# A minibinder for a putative archaeal rRNA methyltransferase

The target is the putative ribosomal RNA large subunit methyltransferase H from Archaea.

Target sequence: MARIVVHLHGRPKDAAFRIAINEYANRLSSDGVSLVEHRNQTDPNEYLKTVIKRAGDSTVILLDEDGEIIDSMGYAEEMKKWRLASQDVHLVIGPPGGFGEQQTGAKSLSLGPITLPHELAAVVLLEQLYRAVTIIKGLPYHRV

Starting binder sequence: SIEDFLKSEEFKFVKQLSKNLLKLFEERGNTEEAEEVIVAILKQIFGFSESEAKEIIEYMKNQ

Predicted structure:
Amino acid sequence: MARIVVHLHGRPKDAAFRIAINEYANRLSSDGVSLVEHRNQTDPNEYLKTVIKRAGDSTVILLDEDGEIIDSMGYAEEMKKWRLASQDVHLVIGPPGGFGEQQTGAKSLSLGPITLPHELAAVVLLEQLYRAVTIIKGLPYHRV
Amino acid sequence: SIEDFLKSEEFKFVKQLSKNLLKLFEERGNTEEAEEVIVAILKQIFGFSESEAKEIIEYMKNQ
């Protein structure tokens, strides 16, 4: 089963954001989702290049405000496809200040109509992935 | 201002996220941690003071 790897630029500075991120990530770990926190000192311009190099031929999807918006059922359908893929899937949260004008050819998803700072984007993405897992499994969380 | 925020798309987003976080942490009996996250969001992302954040949280509880 392919892994889903969520990339975050830096460890969250605020303890409350770390608590939320870790709680969702811990619940997701048995479902093939992992979190990679890149060093805080990583140059934001080099961050995406590092992820692309690490991903190799694996799928890279950027979380970008101009990307495609999909709903919770859409995330559930994508997660089913990602878990059956032959290659891992790398979901990349933008660094502080965003991705800029880098051209990668990678697909982009949006977490909604408002701009989210990177730490909040991580919470939202992980929540969306957890909701997708509960939809797939029929668990009560998604019914809110 | 708080009044302007309460009418915003940002508040709709925060309200839904708050409900999700509370449900998540209730499963562990840690609703205080969920509230800390909500306070952090309001303060650090939206620039509210601690007292303003608590006022917004109280508004959400009375909905």

All structures and binding effects here are computed predictions, not experimental findings.

## The face formed by binder helices 2 and 3

Mutant 1. Binder E10 rests on target I114, V37 lies against target A16 and A20, and A40 grazes target D14 and A16. What do E10M, V37D and A40W do together?

Result: A large predicted loss, so the starting sequence remains the working design. The mutant cannot be placed reliably on the target. Burying an aspartate or crowding in a tryptophan could be responsible, but the effects are not separated.

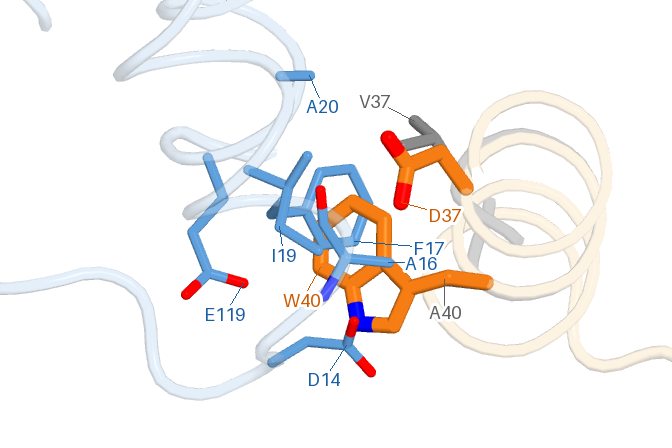
A40W and V37D overlaid on the earlier design's pose near target D14, A16 and A20, with old side chains gray, new ones orange and target residues blue. Each close-up shows one of several predicted models, with close polar atoms joined by dashes; only those that persist from model to model count as bonds in the text.

Mutant 2. F25, in binder helix 2, leans on target I19 and E23. How does adding a hydroxyl through F25Y fare?

Result: The mutant ranks worse and is dropped. Its binding geometry is uncertain, though a more polar ring may be a poorer neighbor for target I19.

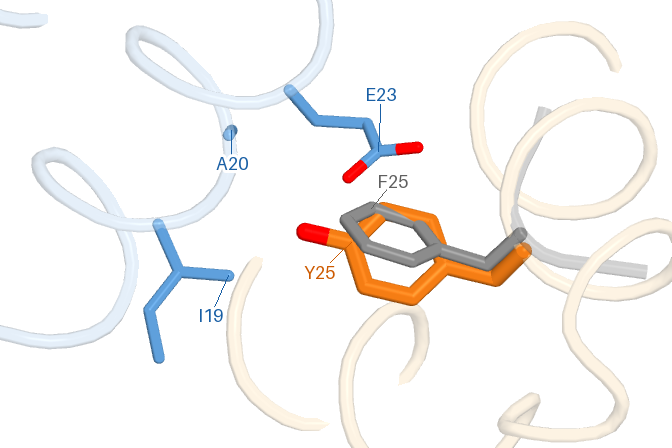
F25Y beside target I19, A20 and E23.

Mutant 3. L21, on the same binder helix, sits against target Y24. What follows from trimming it with L21A?

Result: Predicted affinity decreases sharply, and no dependable pose emerges. Alanine is probably too short to fill the space beside the target's tyrosine ring. The leucine stays.

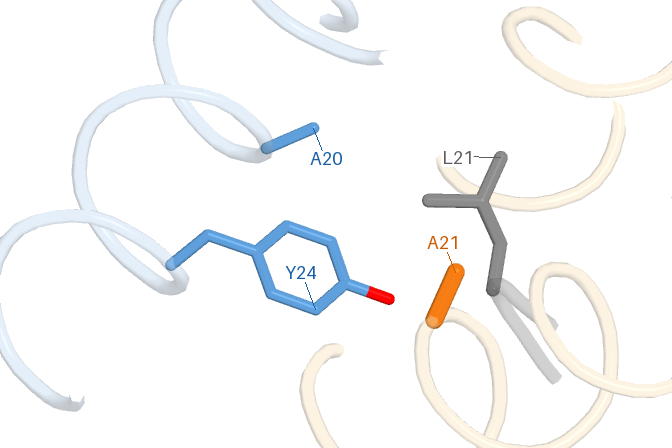
L21A near target A20 and Y24.

Mutant 4. What if that leucine against target Y24 becomes its isomer, through L21I?

Result: The mutant scores about level with the working design and is not adopted. Binder I21 only brushes target Y24 and V123, while binder F25 picks up target A20. Comparable hydrophobic bulk appears to matter more here than exact shape.

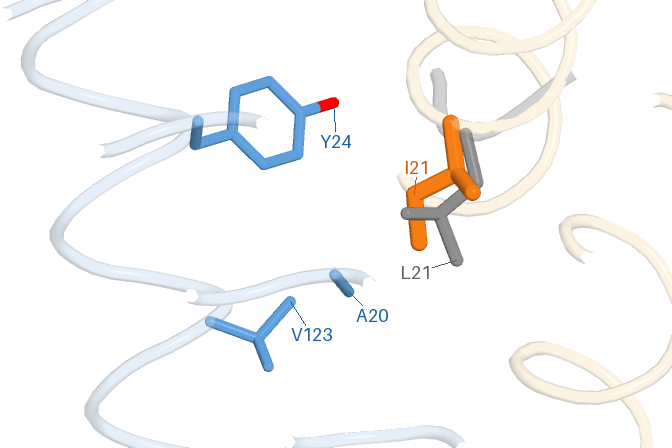
L21I with target A20, Y24 and V123.

Mutant 5. Binder N20 hydrogen-bonds to target E127 and R131 from helix 2. What is the effect of N20V?

Result: The replacement is predicted to destabilize the complex greatly and is discarded. No trustworthy arrangement is found. An amide can both donate and accept hydrogen bonds, whereas valine's side chain does neither, which likely leaves the target's charged groups poorly satisfied.

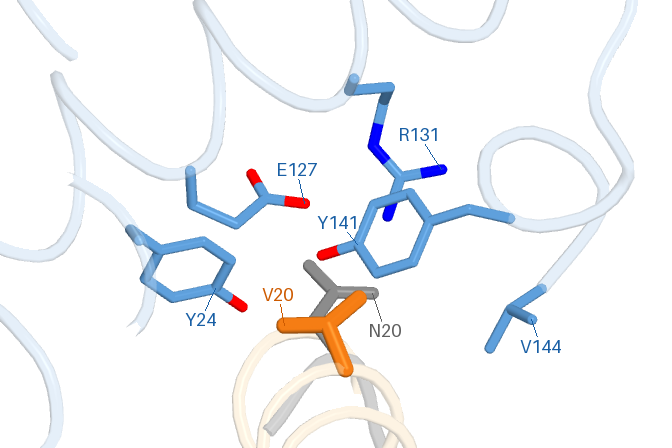
N20V among target E127, R131 and Y141.

Mutant 6. Binder F25 touches target I19 and E23, R28 forms a salt bridge with that glutamate, and Q44 hydrogen-bonds to target D14. How does the combination F25Y, R28D and Q44K rank?

Result: It ranks worse and is set aside. Binder Y25 keeps target E23 but not I19. Binder D28 pairs with target R27 yet lies near the like-charged E23, and binder K44 pairs with target E119. Since F25Y is unfavorable alone, the charge changes need not be the cause.

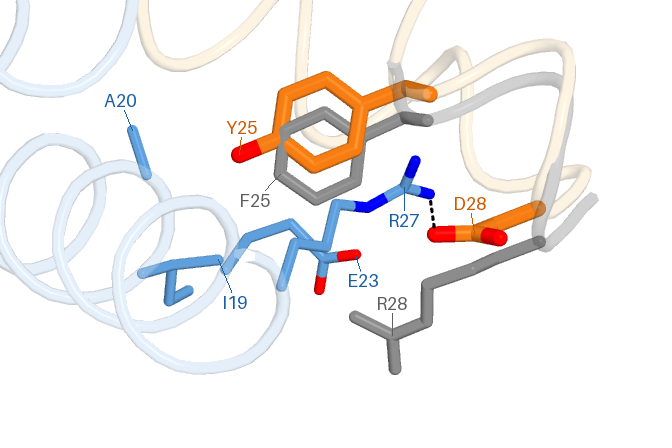
F25Y and R28D facing target I19, E23 and R27.

## The target surface from I114 to V144

Mutant 7. Binder F13 covers target I114, L116, L120 and V124. Binder K23 hydrogen-bonds to the backbone of target P140 and lies along Y141 and V144, while binder E33 touches target I19. What comes of F13D, K23R and E33S?

Result: The mutant scores below the working design, which stands. Its placement is unresolved. An aspartate facing a hydrophobic patch is a plausible cost, although the other replacements may contribute.

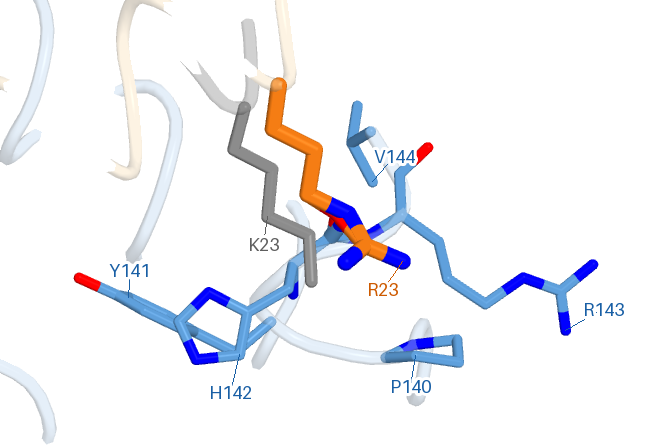
K23R near target P140, Y141 and V144.

Mutant 8. L17, in binder helix 2, makes only glancing contact with target L120 and V123. What does a positive charge do here, in L17K?

Result: A predicted loss, and leucine is retained. The lysine forms a salt bridge with target E127, but binder F13 shifts from target L116 and L120 toward P113. The new ion pair may not repay the cost of drawing a charge out of water into largely nonpolar surroundings.

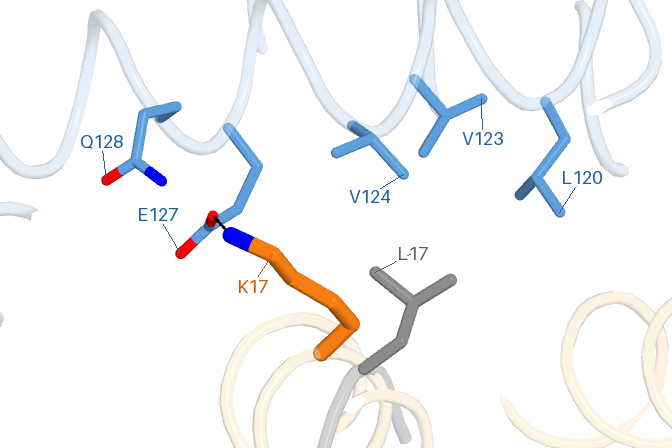
L17K beside target L120, V123 and E127.

Mutant 9. F13R alone replaces the binder ring lying over target I114, L116, L120 and V124. How does predicted affinity respond?

Result: It decreases, and the replacement is rejected. The model settles on no reliable pose. Together with mutant 7, this suggests that the patch prefers a hydrophobic partner to a charge of either sign.

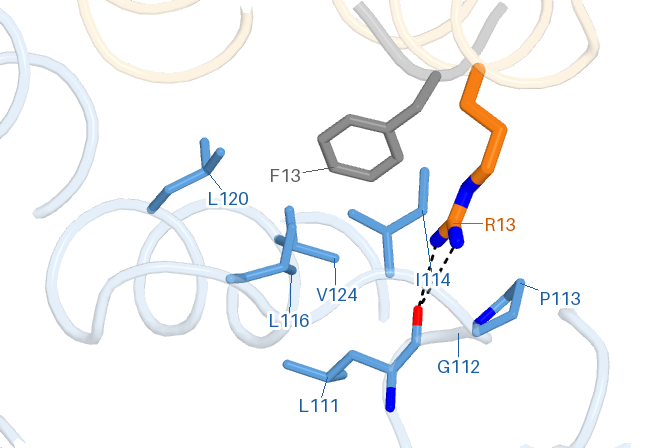
F13R at target I114, L116, L120 and V124.

Mutant 10. Q16, in binder helix 2, has no consistent contact with the target. What happens with Q16D?

Result: The mutant ranks better and becomes the working design. Binder D16 forms a salt bridge with target R131, which gives up its hydrogen bond to binder N20, and binder L17 settles against target E127. The likely benefit is a complementary charge at a previously idle position.

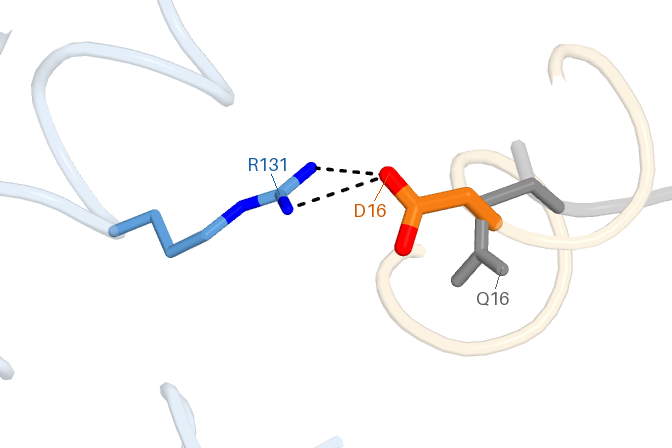
Q16D next to target R131.

## Along the target helix from A15 to R27

Mutant 11. Binder L24 nestles among target E23, Y24, R27 and Y130, with a backbone hydrogen bond to the arginine. What does L24F change?

Result: A large predicted gain, and L24F joins Q16D in the working design. The ring meets the same target residues, without the backbone bond. Binder N20 gains a backbone hydrogen bond to target Y141, while binder E27 loses its salt bridge to target R27. A broad aromatic side chain probably fills this tyrosine-lined site more completely.

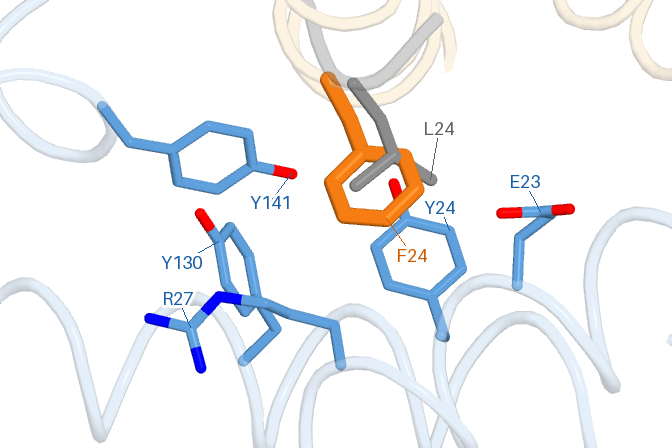
L24F among target E23, Y24, R27 and Y130.

Mutant 12. Binder K19 touches target V144 and hydrogen-bonds to its backbone. In binder helix 3, E36 skims target A16, and V37 now contacts target A16 and F17. How do K19L, E36Y and V37I fare together?

Result: They are predicted to stabilize the complex, and all three are carried forward. Binder L19 lies against target R143, Y36 covers target A16 and I19, and I37 meets target A16 and A20. Added nonpolar packing is a reasonable explanation, though no single replacement can take the credit.

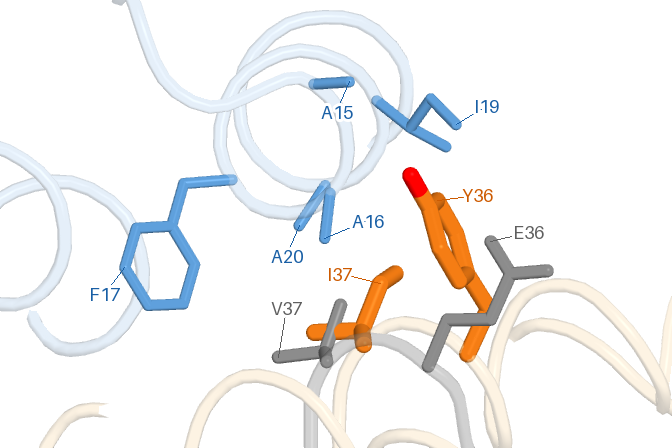
V37I and E36Y opposite target A16, F17, I19 and A20.

Mutant 13. In the working design, binder R28 now sits near target R27, another positive charge. What is the effect of R28M?

Result: The ranking is essentially unchanged, so arginine stays. Methionine removes the like-charge pairing and rests against target E23. These contacts do not explain why nothing is gained.

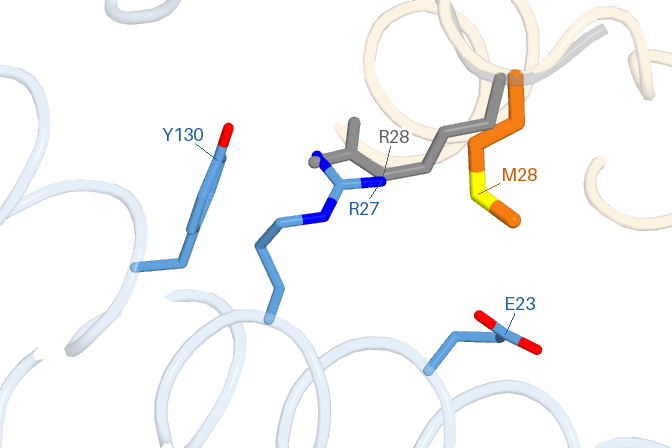
R28M near target E23, R27 and Y130.

## The target's C-terminal loop and the wider interface

Mutant 14. Binder L21 contacts target Y24, K23 bonds to the backbone of target P140 and touches target Y141, and N62 in binder helix 4 has no regular partner. Where does a mutant with L21I, K23E and N62S rank?

Result: About even with the working design, which is kept. Binder I21 contacts target Y24 only lightly, binder E23 keeps target Y141 but loses the hydrogen bond, and binder S62 remains unengaged. The lysine's bond appears dispensable in this combination.

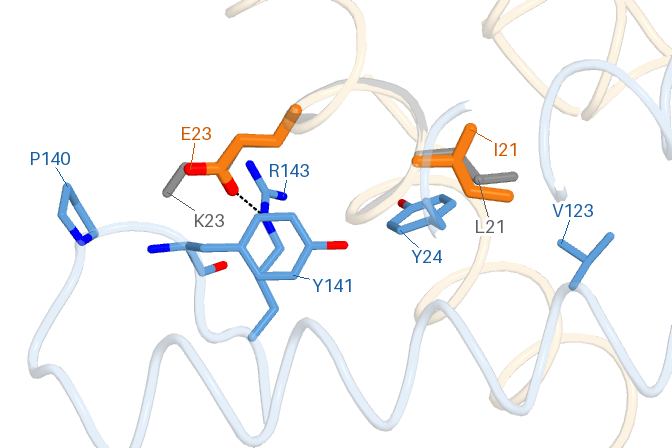
K23E and L21I with target Y24, P140 and Y141.

Mutant 15. Binder N20 now hydrogen-bonds to target E127 and R143, with a backbone bond to Y141. Binder K23 engages target P140 and Y141, while binder F11 makes no lasting contact. What do F11Y, N20D and K23E do?

Result: Predicted affinity decreases, and none is kept. Binder D20 forms salt bridges with target R131 and R143 but sits close to the acidic E127, and binder D16 loses its bridge to target R131. Binder Y11 finds no steady partner, and binder E23 retains target Y141. Because K23E is tolerated in mutant 14, repulsion and competition from the new aspartate are the likelier causes.

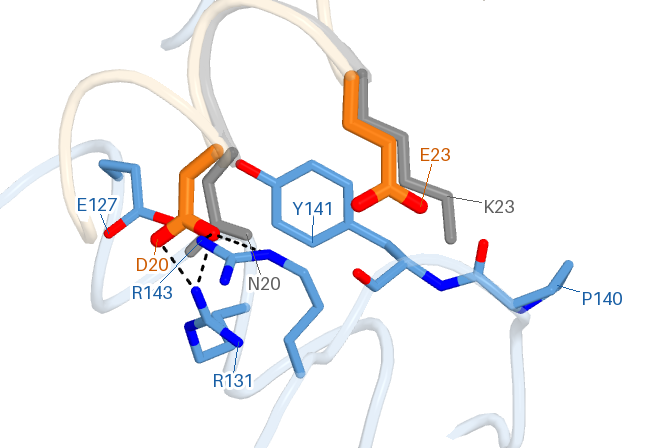
N20D and K23E near target E127, R131, Y141 and R143.

Mutant 16. Binder L19 rests on target R143. What happens when L19G removes the side chain?

Result: The mutant scores far below the working design, so leucine remains. Glycine makes no consistent target contact, and binder F13 loses target P113. Beyond the missing packing, glycine's flexibility may weaken helix 2, which carries much of the interface.

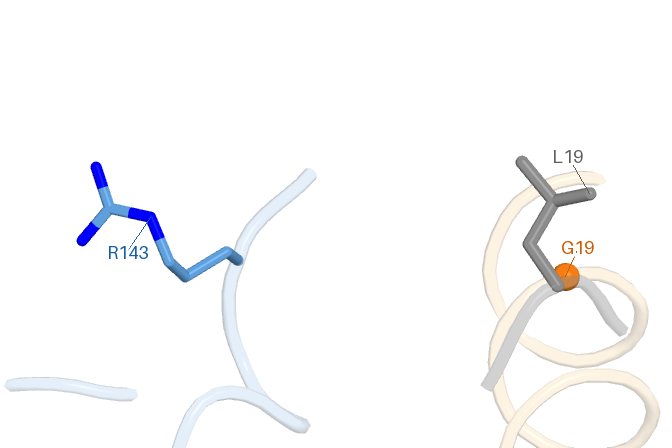
L19G beside target R143.

Mutant 17. Binder D16 pairs with target R131 and R143, L21 touches target Y24, and F24 sits among target E23, Y24, R27 and Y130. What is the outcome of D16F, L21A and F24Q?

Result: A large predicted loss, with no credible bound pose, and the working design stands. L21A is already very costly alone in the starting design. Removing the acid and the aromatic ring from their sites probably adds to the damage, in unknown shares.

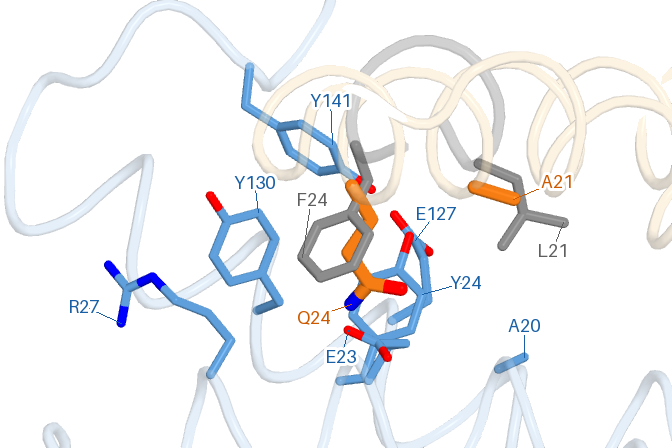
F24Q and L21A overlaid on the earlier design's pose near target Y24, R27 and Y130.

Mutant 18. Binder F13 now lies on target P113, I114 and V124, F25 meets target I19 and E23, and binder E27 just reaches target Y130. How do F13A, F25H and E27D compare with these residues?

Result: The mutant ranks far worse and is not kept. Its position on the target is uncertain. Losing both phenylalanines plausibly strips away hydrophobic packing, consistent with the earlier single replacements at these positions.

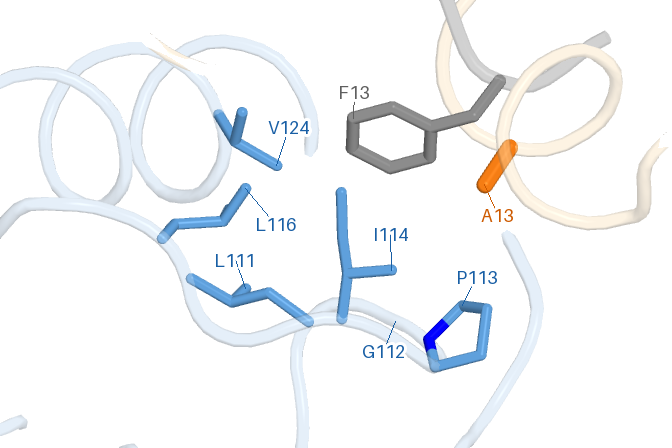
F13A near target P113, I114 and V124.

Mutant 19. Binder L21 leans on target Y24, K23 engages target P140 and Y141, and Q44 hydrogen-bonds to target D14 while touching target F17. What follows from L21I, K23E and Q44K?

Result: Predicted affinity hardly moves, and the working design is unchanged. Binder I21 holds target Y24, binder E23 holds target Y141, and binder K44 forms a salt bridge with target D14. Exchanging a hydrogen bond for an ion pair there may be a roughly even trade.

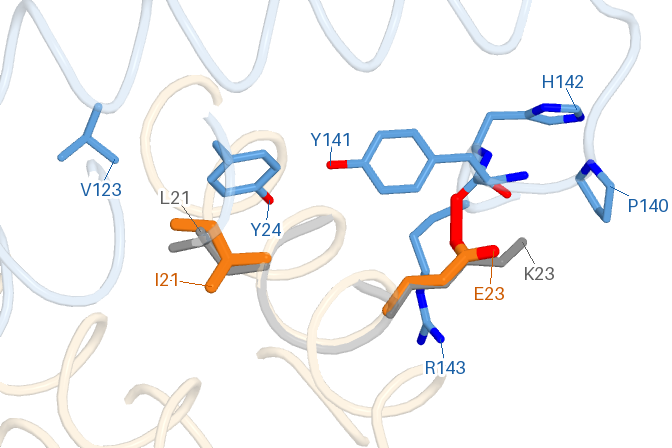
K23E and L21I beside target Y24, V123 and Y141.

## The interface as a whole

The best design overall is mutant 12, which carries Q16D, K19L, L24F, E36Y and V37I. It ranks far better than the start, and its interface is modelled with confidence.

Final binder sequence: SIEDFLKSEEFKFVKDLSLNLLKFFEERGNTEEAEYIIVAILKQIFGFSESEAKEIIEYMKNQ

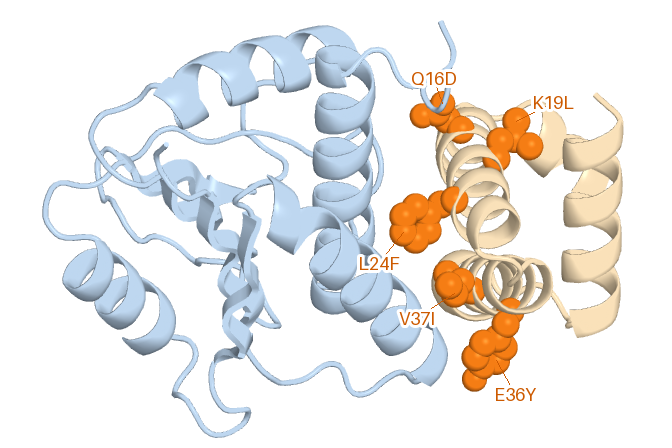
The whole final complex, with the target pale blue, the binder pale orange and side chains that differ from the start as orange spheres.

The predictions favor a hydrophobic stripe along binder helix 2. It has phenylalanine at 13 over target I114 and V124, leucine or isoleucine at 21 against target Y24, phenylalanine at 24 near target Y24 and Y130, and phenylalanine at 25 on target I19. Binder helix 3 extends this surface, with I41 and I45 on target L120, and Y36 and I37 around target A16. The latter pair is favored as a set with binder L19, which rests on target R143.

The preferred polar groups are an acid at binder position 16, facing target R131 and R143, and a neutral amide at position 20, beside target E127. Binder positions 23, 28 and 44 appear more forgiving, accepting some changes of charge with little effect.

The predictions disfavor charge at binder position 13, lysine at 17, glycine at 19, valine or probably aspartate at 20, alanine at 21 and a more polar ring at 25. They favor a new salt bridge where it uses an idle position, but not where it displaces a hydrophobic side chain.